The target was the chemoreceptor zinc-binding domain-containing protein from Lampropedia hyalina.

Target sequence: MAGKAFFLQRMNEHIRYLNRINASLDNEGDFCGSSHTECKLGAWIYGEGSVLIEECGEEAKAIFEKLKVEHQAFHEISHKALEFSSAGDNKAAQLQNTAMHKLSNQLIQLLMKLEDATVHCEAGQ

Starting minibinder sequence: KALTKEDIKKLDKLYDKMREIAKELEDFLKKTPEDDEEAYKKIKEKLRKKRNKVLKEINEIMQ

Predicted structure:
């Protein structure tokens, strides 16, 4: 049932994205990143999710808004890490990579909190 | 606080555990009748506990 695993699937895709960025930072890949609206999570946040979350209560809406902000910030930091790495500024790239992993942890936590907060409304399907 | 290369290797293993949890739920859903709500509630609570343990370990590295 794809709907019952929706947030875990989005988490899995986020972790894959993170792994591809890390591979590029280690010179073991050529992934250049993507915008925050191009991935499946972003498409949901700015599309169907923004409508469905309105019927899930104030807690779910607050978590959703934090997710939106942190998701965009994650994508922006991932691009900065790649930019510093390609410019040969490995110290700056490492600082961005650390910030990127901390945002990734926040994103994963927000996804799981959102799953818990939407178990009784249609956004959680 | 800066994450070391060792910290990142530990995180990668924990991320793999999170992906295994997602896979376990997907496999369960393929094998289990859609209307078996009790089986779904049991697996959901089991995986939620596993997930929370992994998230706690990730948080400890991030501190």
């Amino acid at each position: 049932m794809a709907g019952k695993a929706f947030f875990l699937q989005r988490m899995n895709e986020h972790i894959r994205y993170l792994n591809r960025i890390n591979a590029s930072l280690d010179n073991e890949g050529d992934f250049c990143g993507s915008s925050h609206t191009e991935c499946k999570l972003g498409a949901w946040i700015y599309g169907e999710g923004s409508v469905l979350i309105e019927e899930c209560g104030e807690e779910a809406k607050a978590i959703f808004e934090k997710l939106k902000v942190e998701h965009q910030a994650f994508h922006e930091i991932s691009h900065k890490a790649l930019e510093f790495s390609s410019a040969g500024d490995n110290k700056a790239a490492q600082l961005q990579n650390t910030a990127m992993h901390k945002l990734s942890n926040q994103l994963i936590q927000l996804l799981m909190k959102l799953e818990d907060a939407t178990v009784h409304c249609e956004a959680g399907q | 606080k800066a994450l070391t290369k060792e910290d990142i290797k530990k995180l990668d293993k924990l991320y793999d555990k999170m992906r295994e949890i997602a896979k376990e739920l997907e496999d369960f859903l393929k094998k289990t009748p859609e209307d078996d709500e009790e089986a779904y509630k049991k697996i959901k609570e089991k995986l939620r506990k596993k997930r929370n343990k992994v998230l706690k370990e990730i948080n400890e590295i991030m501190q």

Every structure and effect reported here was computed rather than measured.

## Trial 1: L29->I and Y40->W

With the starting design as the baseline, L29->I and Y40->W greatly lowered predicted affinity and were dropped. L29 in the binder's first helix and Y40 in its second had both rested against target K4. The variant could not be placed reliably on the target. Branching near the backbone at 29 or a larger ring at 40 may have spoiled the fit.

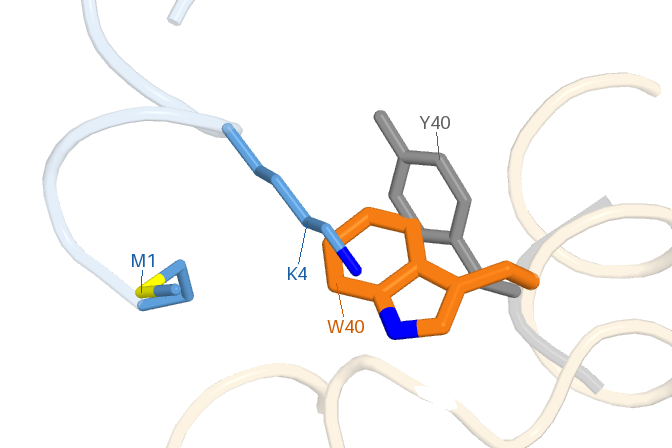
Y40->W is overlaid on the earlier pose near target M1 and K4, with the old side chain gray, the new one orange and target residues blue. Throughout, dashed lines are the polar contacts of just the one model drawn; some don't hold up in repeat predictions, and the text doesn't count them.

## Trial 2: R51->Q

Introduced into the baseline, R51->Q produced a gain in predicted binding and was carried forward. In helix 2, R51 had touched target M112 and formed salt bridges with target E115 and D116. Glutamine kept only the M112 contact, while binder R48 added contact with M112 and a salt bridge to E115. Removing an arginine may have let its neighbor make better use of this acidic patch, although some contacts elsewhere were lost.

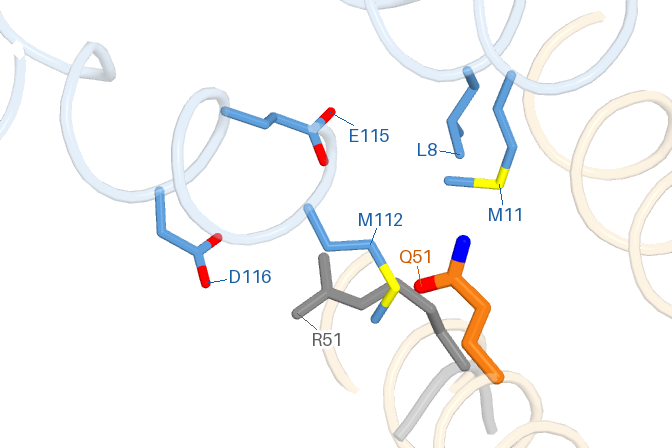
R51->Q is shown with target L8, M11, M112, E115 and D116.

## Trial 3: L3->V and Y15->R

The predicted effect of L3->V and Y15->R on binding was strongly negative, and neither was kept. L3, in the binder's N-terminal loop, had lain against target T98 and H101, and Y15, in helix 1, against target I15, L18 and H101. No dependable binding mode emerged. Valine has less reach, and arginine brings charge to a largely nonpolar patch, so either could have contributed.

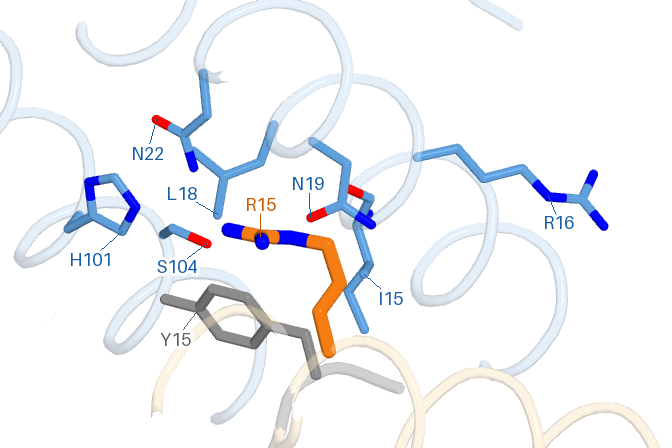
Y15->R is overlaid on the earlier pose near target I15, R16, L18 and H101.

## Trial 4: R48->Q and M62->L

Relative to the baseline, R48->Q and M62->L, both in helix 2, sharply lowered modelled affinity and were discarded. R48 had paired with target E115 and D116, and M62 had contacted target H101 and K102. The variant's placement was uncertain. Neutral glutamine cannot form salt bridges, which offered a plausible explanation, but the branched leucine might also have fitted poorly.

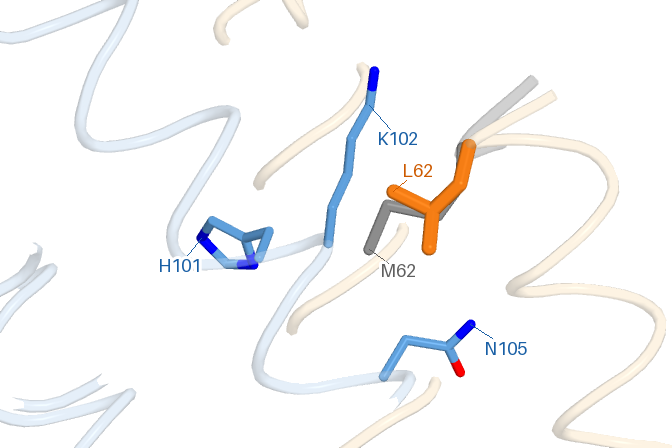
M62->L is shown beside target H101, K102 and N105.

## Trial 5: L11->Y

On its own, L11->Y produced a large loss in predicted binding, so leucine stayed. Both side chains at this helix 1 position touched target H101. With tyrosine, binder M62 lost its contact with H101, although binder Y15 and L25 gained contacts elsewhere. The larger ring may have crowded the cluster around the histidine, but the contacts did not fully explain so large a loss.

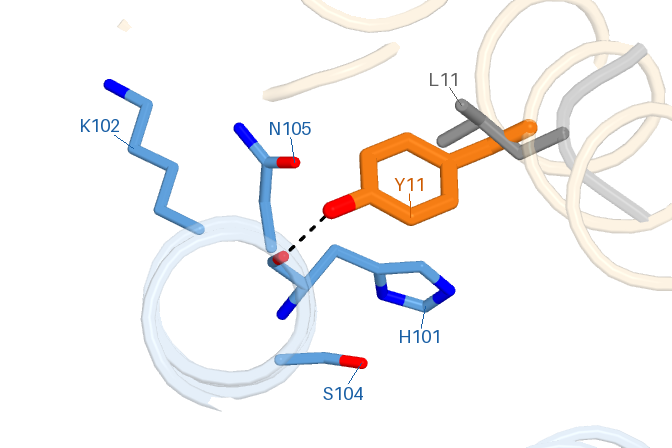
L11->Y is shown with target H101, K102, S104 and N105.

## Trial 6: L3->A

The effect of L3->A on computed binding was strongly negative, and the baseline stood. Alanine still touched target T98 but no longer reached H101, and the hydrogen bonds from its backbone to target Q94 and T98 disappeared. This suggested that leucine both covered the histidine and held the binder's loop in position. A side chain can thus matter even for bonds made by the backbone.

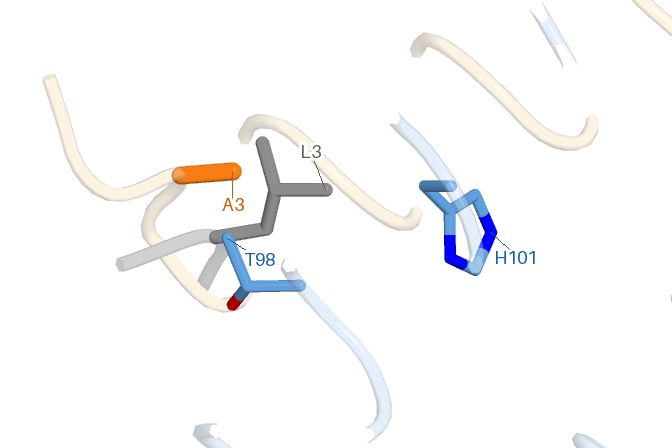
L3->A is shown next to target T98 and H101.

## Trial 7: Y40->D and K44->N

Against the baseline, Y40->D and K44->N greatly lowered predicted affinity and were set aside. In helix 2, Y40 had leaned on target K4 and hydrogen-bonded to its backbone, while K44 had formed a salt bridge with target E115. The new complex was too uncertain to interpret. Loss of the aromatic surface, loss of the positive charge, or both may have been responsible.

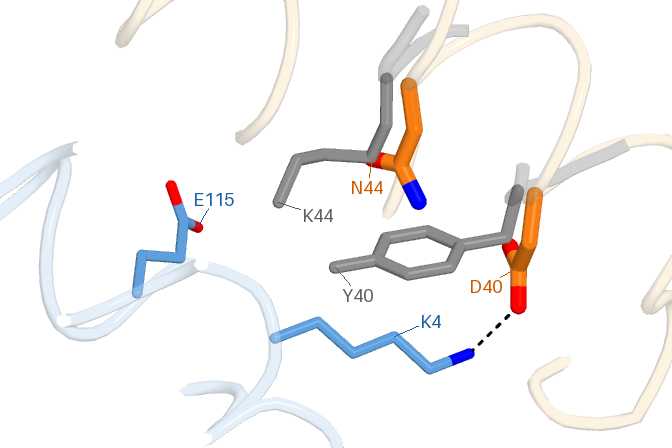
Y40->D and K44->N are shown with target K4 and E115.

## Trial 8: I8->K and M62->R

Introduced together, I8->K and M62->R produced a large loss in modelled binding and were not retained. Binder I8 and M62 had met target H101 from different helices, with M62 also touching target K102. No reliable arrangement was found for the variant. Both substitutions replaced nonpolar side chains with positive ones, probably a poor match for a surface that already carried a lysine.

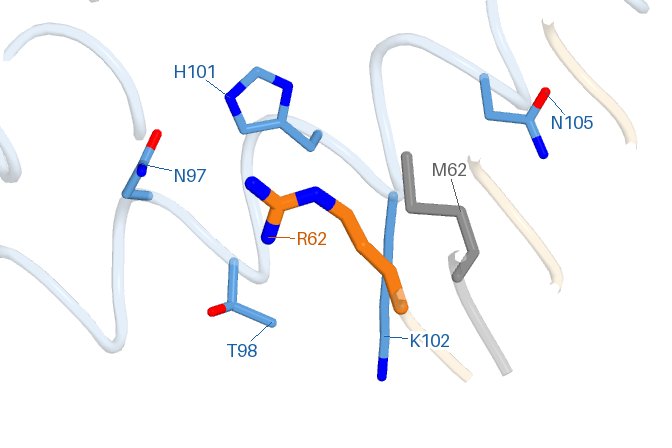
M62->R is shown near target T98, H101, K102 and N105.

## Trial 9: R19->M and L25->R

The predicted effect of R19->M and L25->R on binding was positive, and this helix 1 pair entered the baseline. Methionine preserved R19's contacts with target N12 and I15 while removing a positive charge near target R16. Arginine at 25 preserved the contact with target L8 and added a salt bridge to E115, as binder K44 switched from E115 to D116. Less repulsion and better charge pairing could each have helped, but they were not tested separately.

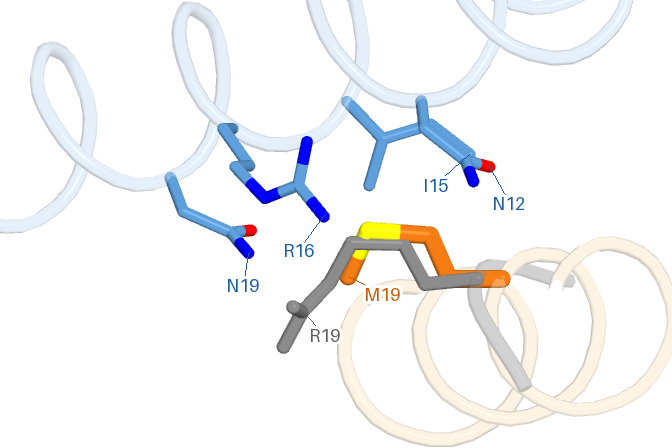
R19->M is shown with target N12, I15, R16 and N19.

## Trial 10: L3->M and I8->V

Compared with the new baseline, L3->M and I8->V lowered predicted affinity and were dropped. Methionine still lay against target T98 and H101, but the loop lost its backbone hydrogen bond to target Q94. Valine only grazed H101, where isoleucine had made firm contact, and binder L55 lost contact with target Q109. A looser fit around the loop and the histidine was a plausible cause.

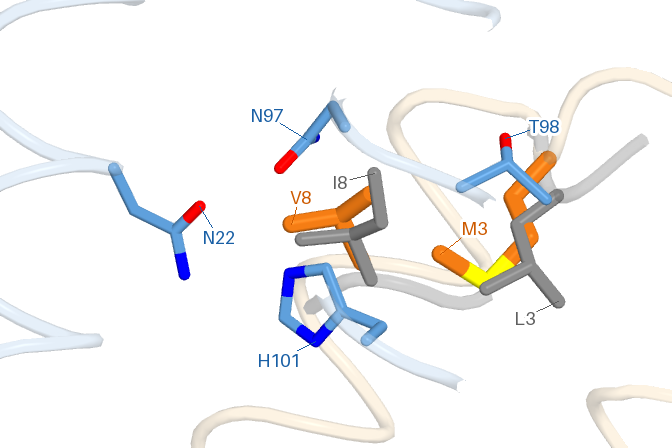
L3->M and I8->V are shown with target N22, N97, T98 and H101.

## Trial 11: A2->V and E26->I

Added to the baseline, A2->V and E26->I produced a gain in predicted binding, and both were kept. In the loop, alanine had scarcely reached target T98, whereas valine settled against target Q94. In helix 1, position 26 exchanged a hydrogen bond to target Q9 for nonpolar contact with target L8. Added packing at either site may have outweighed the lost bond.

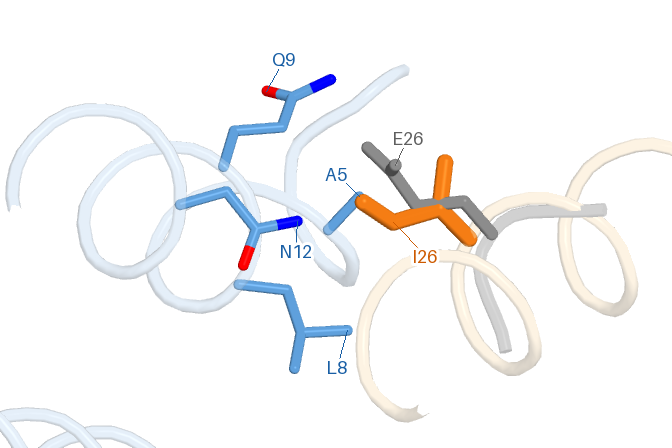
E26->I is shown beside target A5, L8, Q9 and N12.

## Trial 12: D16->S

The effect of D16->S on modelled binding was about neutral, and aspartate was retained. In helix 1, D16 had hydrogen-bonded to target N19, whereas serine made no lasting contact. Binder Y40 also lost its contact with target K4. The bond to N19 apparently contributed little, as is common where water can satisfy the same polar groups.

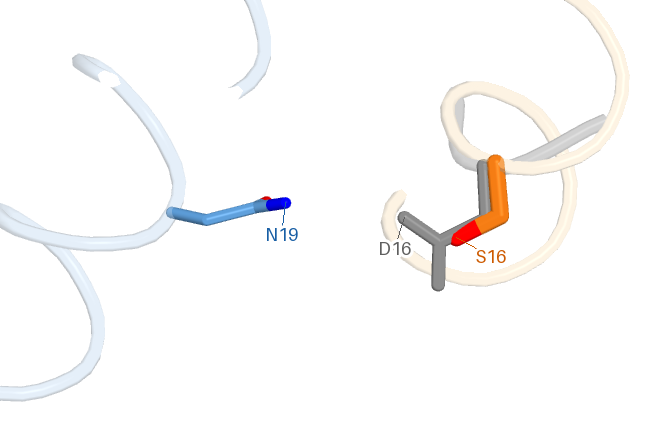
D16->S is shown with target N19.

## Trial 13: I8->L and M62->F

Together, I8->L and M62->F kept predicted affinity near baseline and were not adopted. Leucine maintained the contact with target H101. Phenylalanine maintained those with target H101 and K102 and also reached N105, while binder L3 lost its backbone hydrogen bond to target Q94. These positions seemed to accept other large nonpolar residues, unlike the charged pair in trial 8.

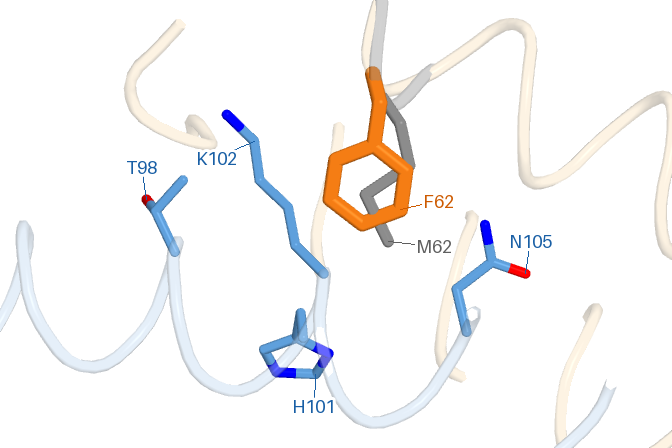
M62->F is shown near target T98, H101, K102 and N105.

## Trial 14: L3->D and K44->E

Introduced into the baseline, L3->D and K44->E produced a large loss in computed binding and were rejected. Binder L3 had covered target T98 and H101, and binder K44 had paired with target D116. The variant had no trustworthy placement. Aspartate lacks leucine's nonpolar bulk, and glutamate would be expected to repel the acidic patch, so both were plausible causes.

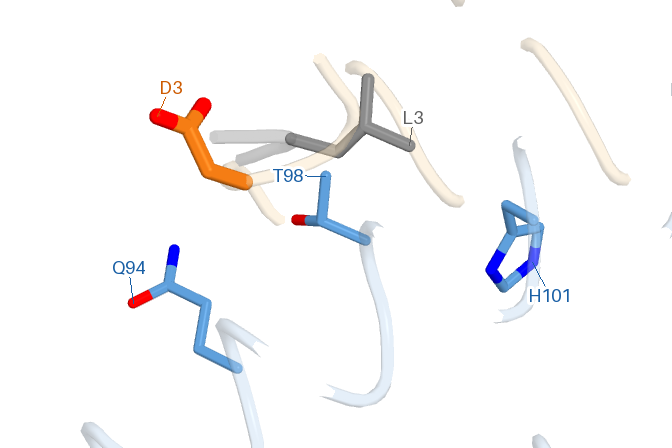
L3->D is overlaid on the earlier pose beside target Q94, T98 and H101.

## Trial 15: R25->W and R48->H

The predicted effect of R25->W and R48->H on binding was strongly negative, so both arginines stayed. Tryptophan still touched target L8 but could not form R25's salt bridge to E115. Histidine only skimmed target E115 and D116, giving up R48's salt bridges and its hold on M112. Binder I26 also lost contact with L8. New contacts from binder L29 and E34 to target M1 apparently could not compensate.

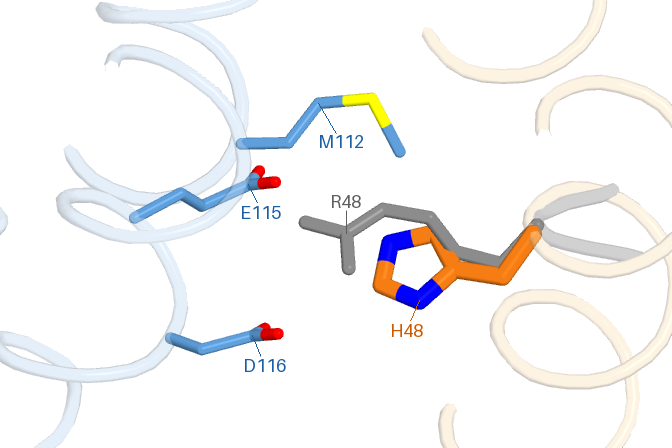
R48->H is shown with target M112, E115 and D116.

## Trial 16: K1->T and M19->H

The substitutions K1->T and M19->H kept modelled affinity at about baseline and were not carried forward. At the binder's N-terminus, threonine only brushed target T98 and K102, as lysine had. Histidine preserved M19's contacts with target N12 and I15, including the backbone hydrogen bond to N12, and also touched R16. Being mostly uncharged, it probably avoided repelling that arginine.

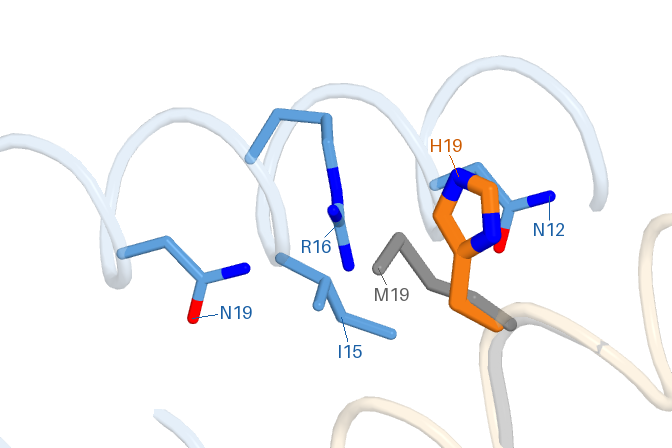
M19->H is shown beside target N12, I15, R16 and N19.

## Trial 17: R48->E and I58->E

Placed in helix 2 of the baseline, R48->E and I58->E produced a large loss in predicted binding and were discarded. R48 had engaged target M112, E115 and D116, and I58 had rested on target N105. No credible complex emerged. Charge reversal at 48 probably turned attraction into repulsion, though a charge at the formerly nonpolar position 58 may also have been costly.

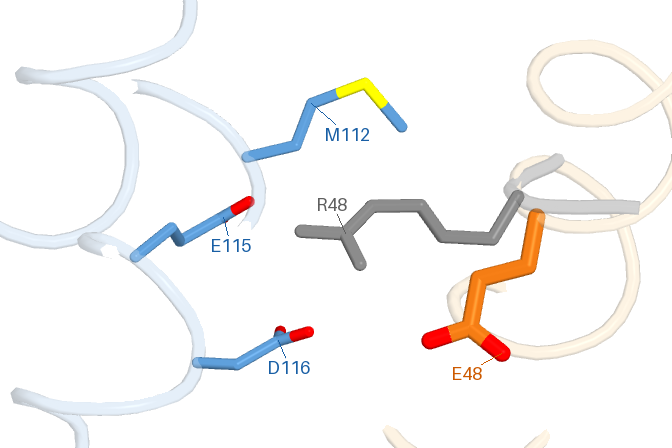
R48->E is overlaid on the earlier pose near target M112, E115 and D116.

## Trial 18: K1->Y and I26->S

The effect of K1->Y and I26->S on predicted binding was strongly negative, and the baseline was unchanged. Tyrosine lay against target T98 and K102, which lysine had hardly reached. Serine, however, lost I26's contact with target L8, and binder L29 came away from target A5. Weaker packing along helix 1 may have outweighed the contacts gained elsewhere, although a penalty from tyrosine could not be excluded.

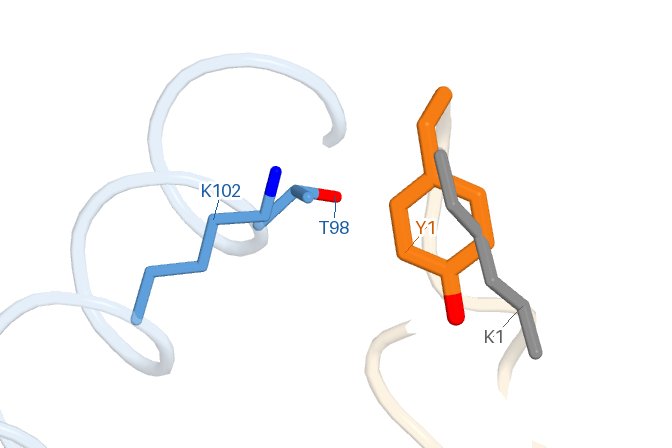
K1->Y is shown with target T98 and K102.

## The resulting design

The best design came from trial 11 and carried A2->V, R19->M, L25->R, E26->I and R51->Q. Its predicted binding was far better than that of the start, and its interface was modelled with confidence.

Final sequence: KVLTKEDIKKLDKLYDKMMEIAKERIDFLKKTPEDDEEAYKKIKEKLRKKQNKVLKEINEIMQ

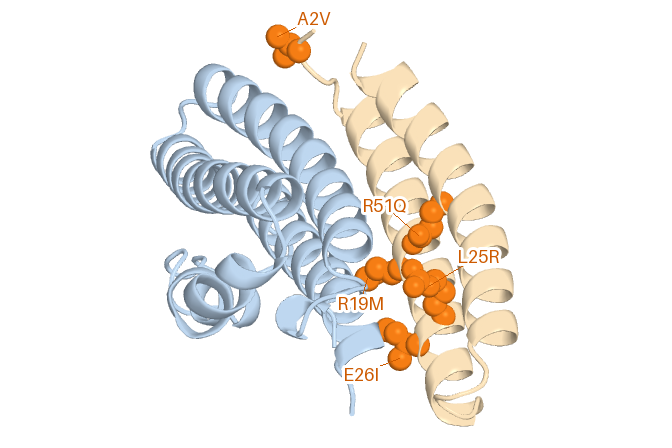
The whole final complex is shown with the target pale blue, the binder pale orange and the side chains that differ from the start as orange spheres.

## What the predictions favored

Around target T98 and H101, the predictions favored sizeable nonpolar side chains at binder positions 3, 8, 11 and 62. The clearest evidence was for leucine at 3 and 11, where alanine and tyrosine, respectively, each caused a large predicted loss. Positions 8 and 62 tolerated leucine and phenylalanine together.

At target E115 and D116, the favored design offered the long, positive side chains of R25, K44 and R48, though these were only ever changed alongside another residue. More charge was not always better, since glutamine was preferred to arginine at binder position 51, against target M112.

Along the target helix running through K4, L8 and I15, the predictions favored nonpolar or aromatic contact from binder Y15, I26, L29 and Y40, and a largely uncharged residue at 19, near target R16. These preferences also rested on paired substitutions, as did that for binder V2 against target Q94.

The changes to avoid, by these predictions, were charged residues in the cluster around target H101, short or acidic replacements for the basic residues at binder positions 44 and 48, and small side chains at packing positions such as 3 and probably 26.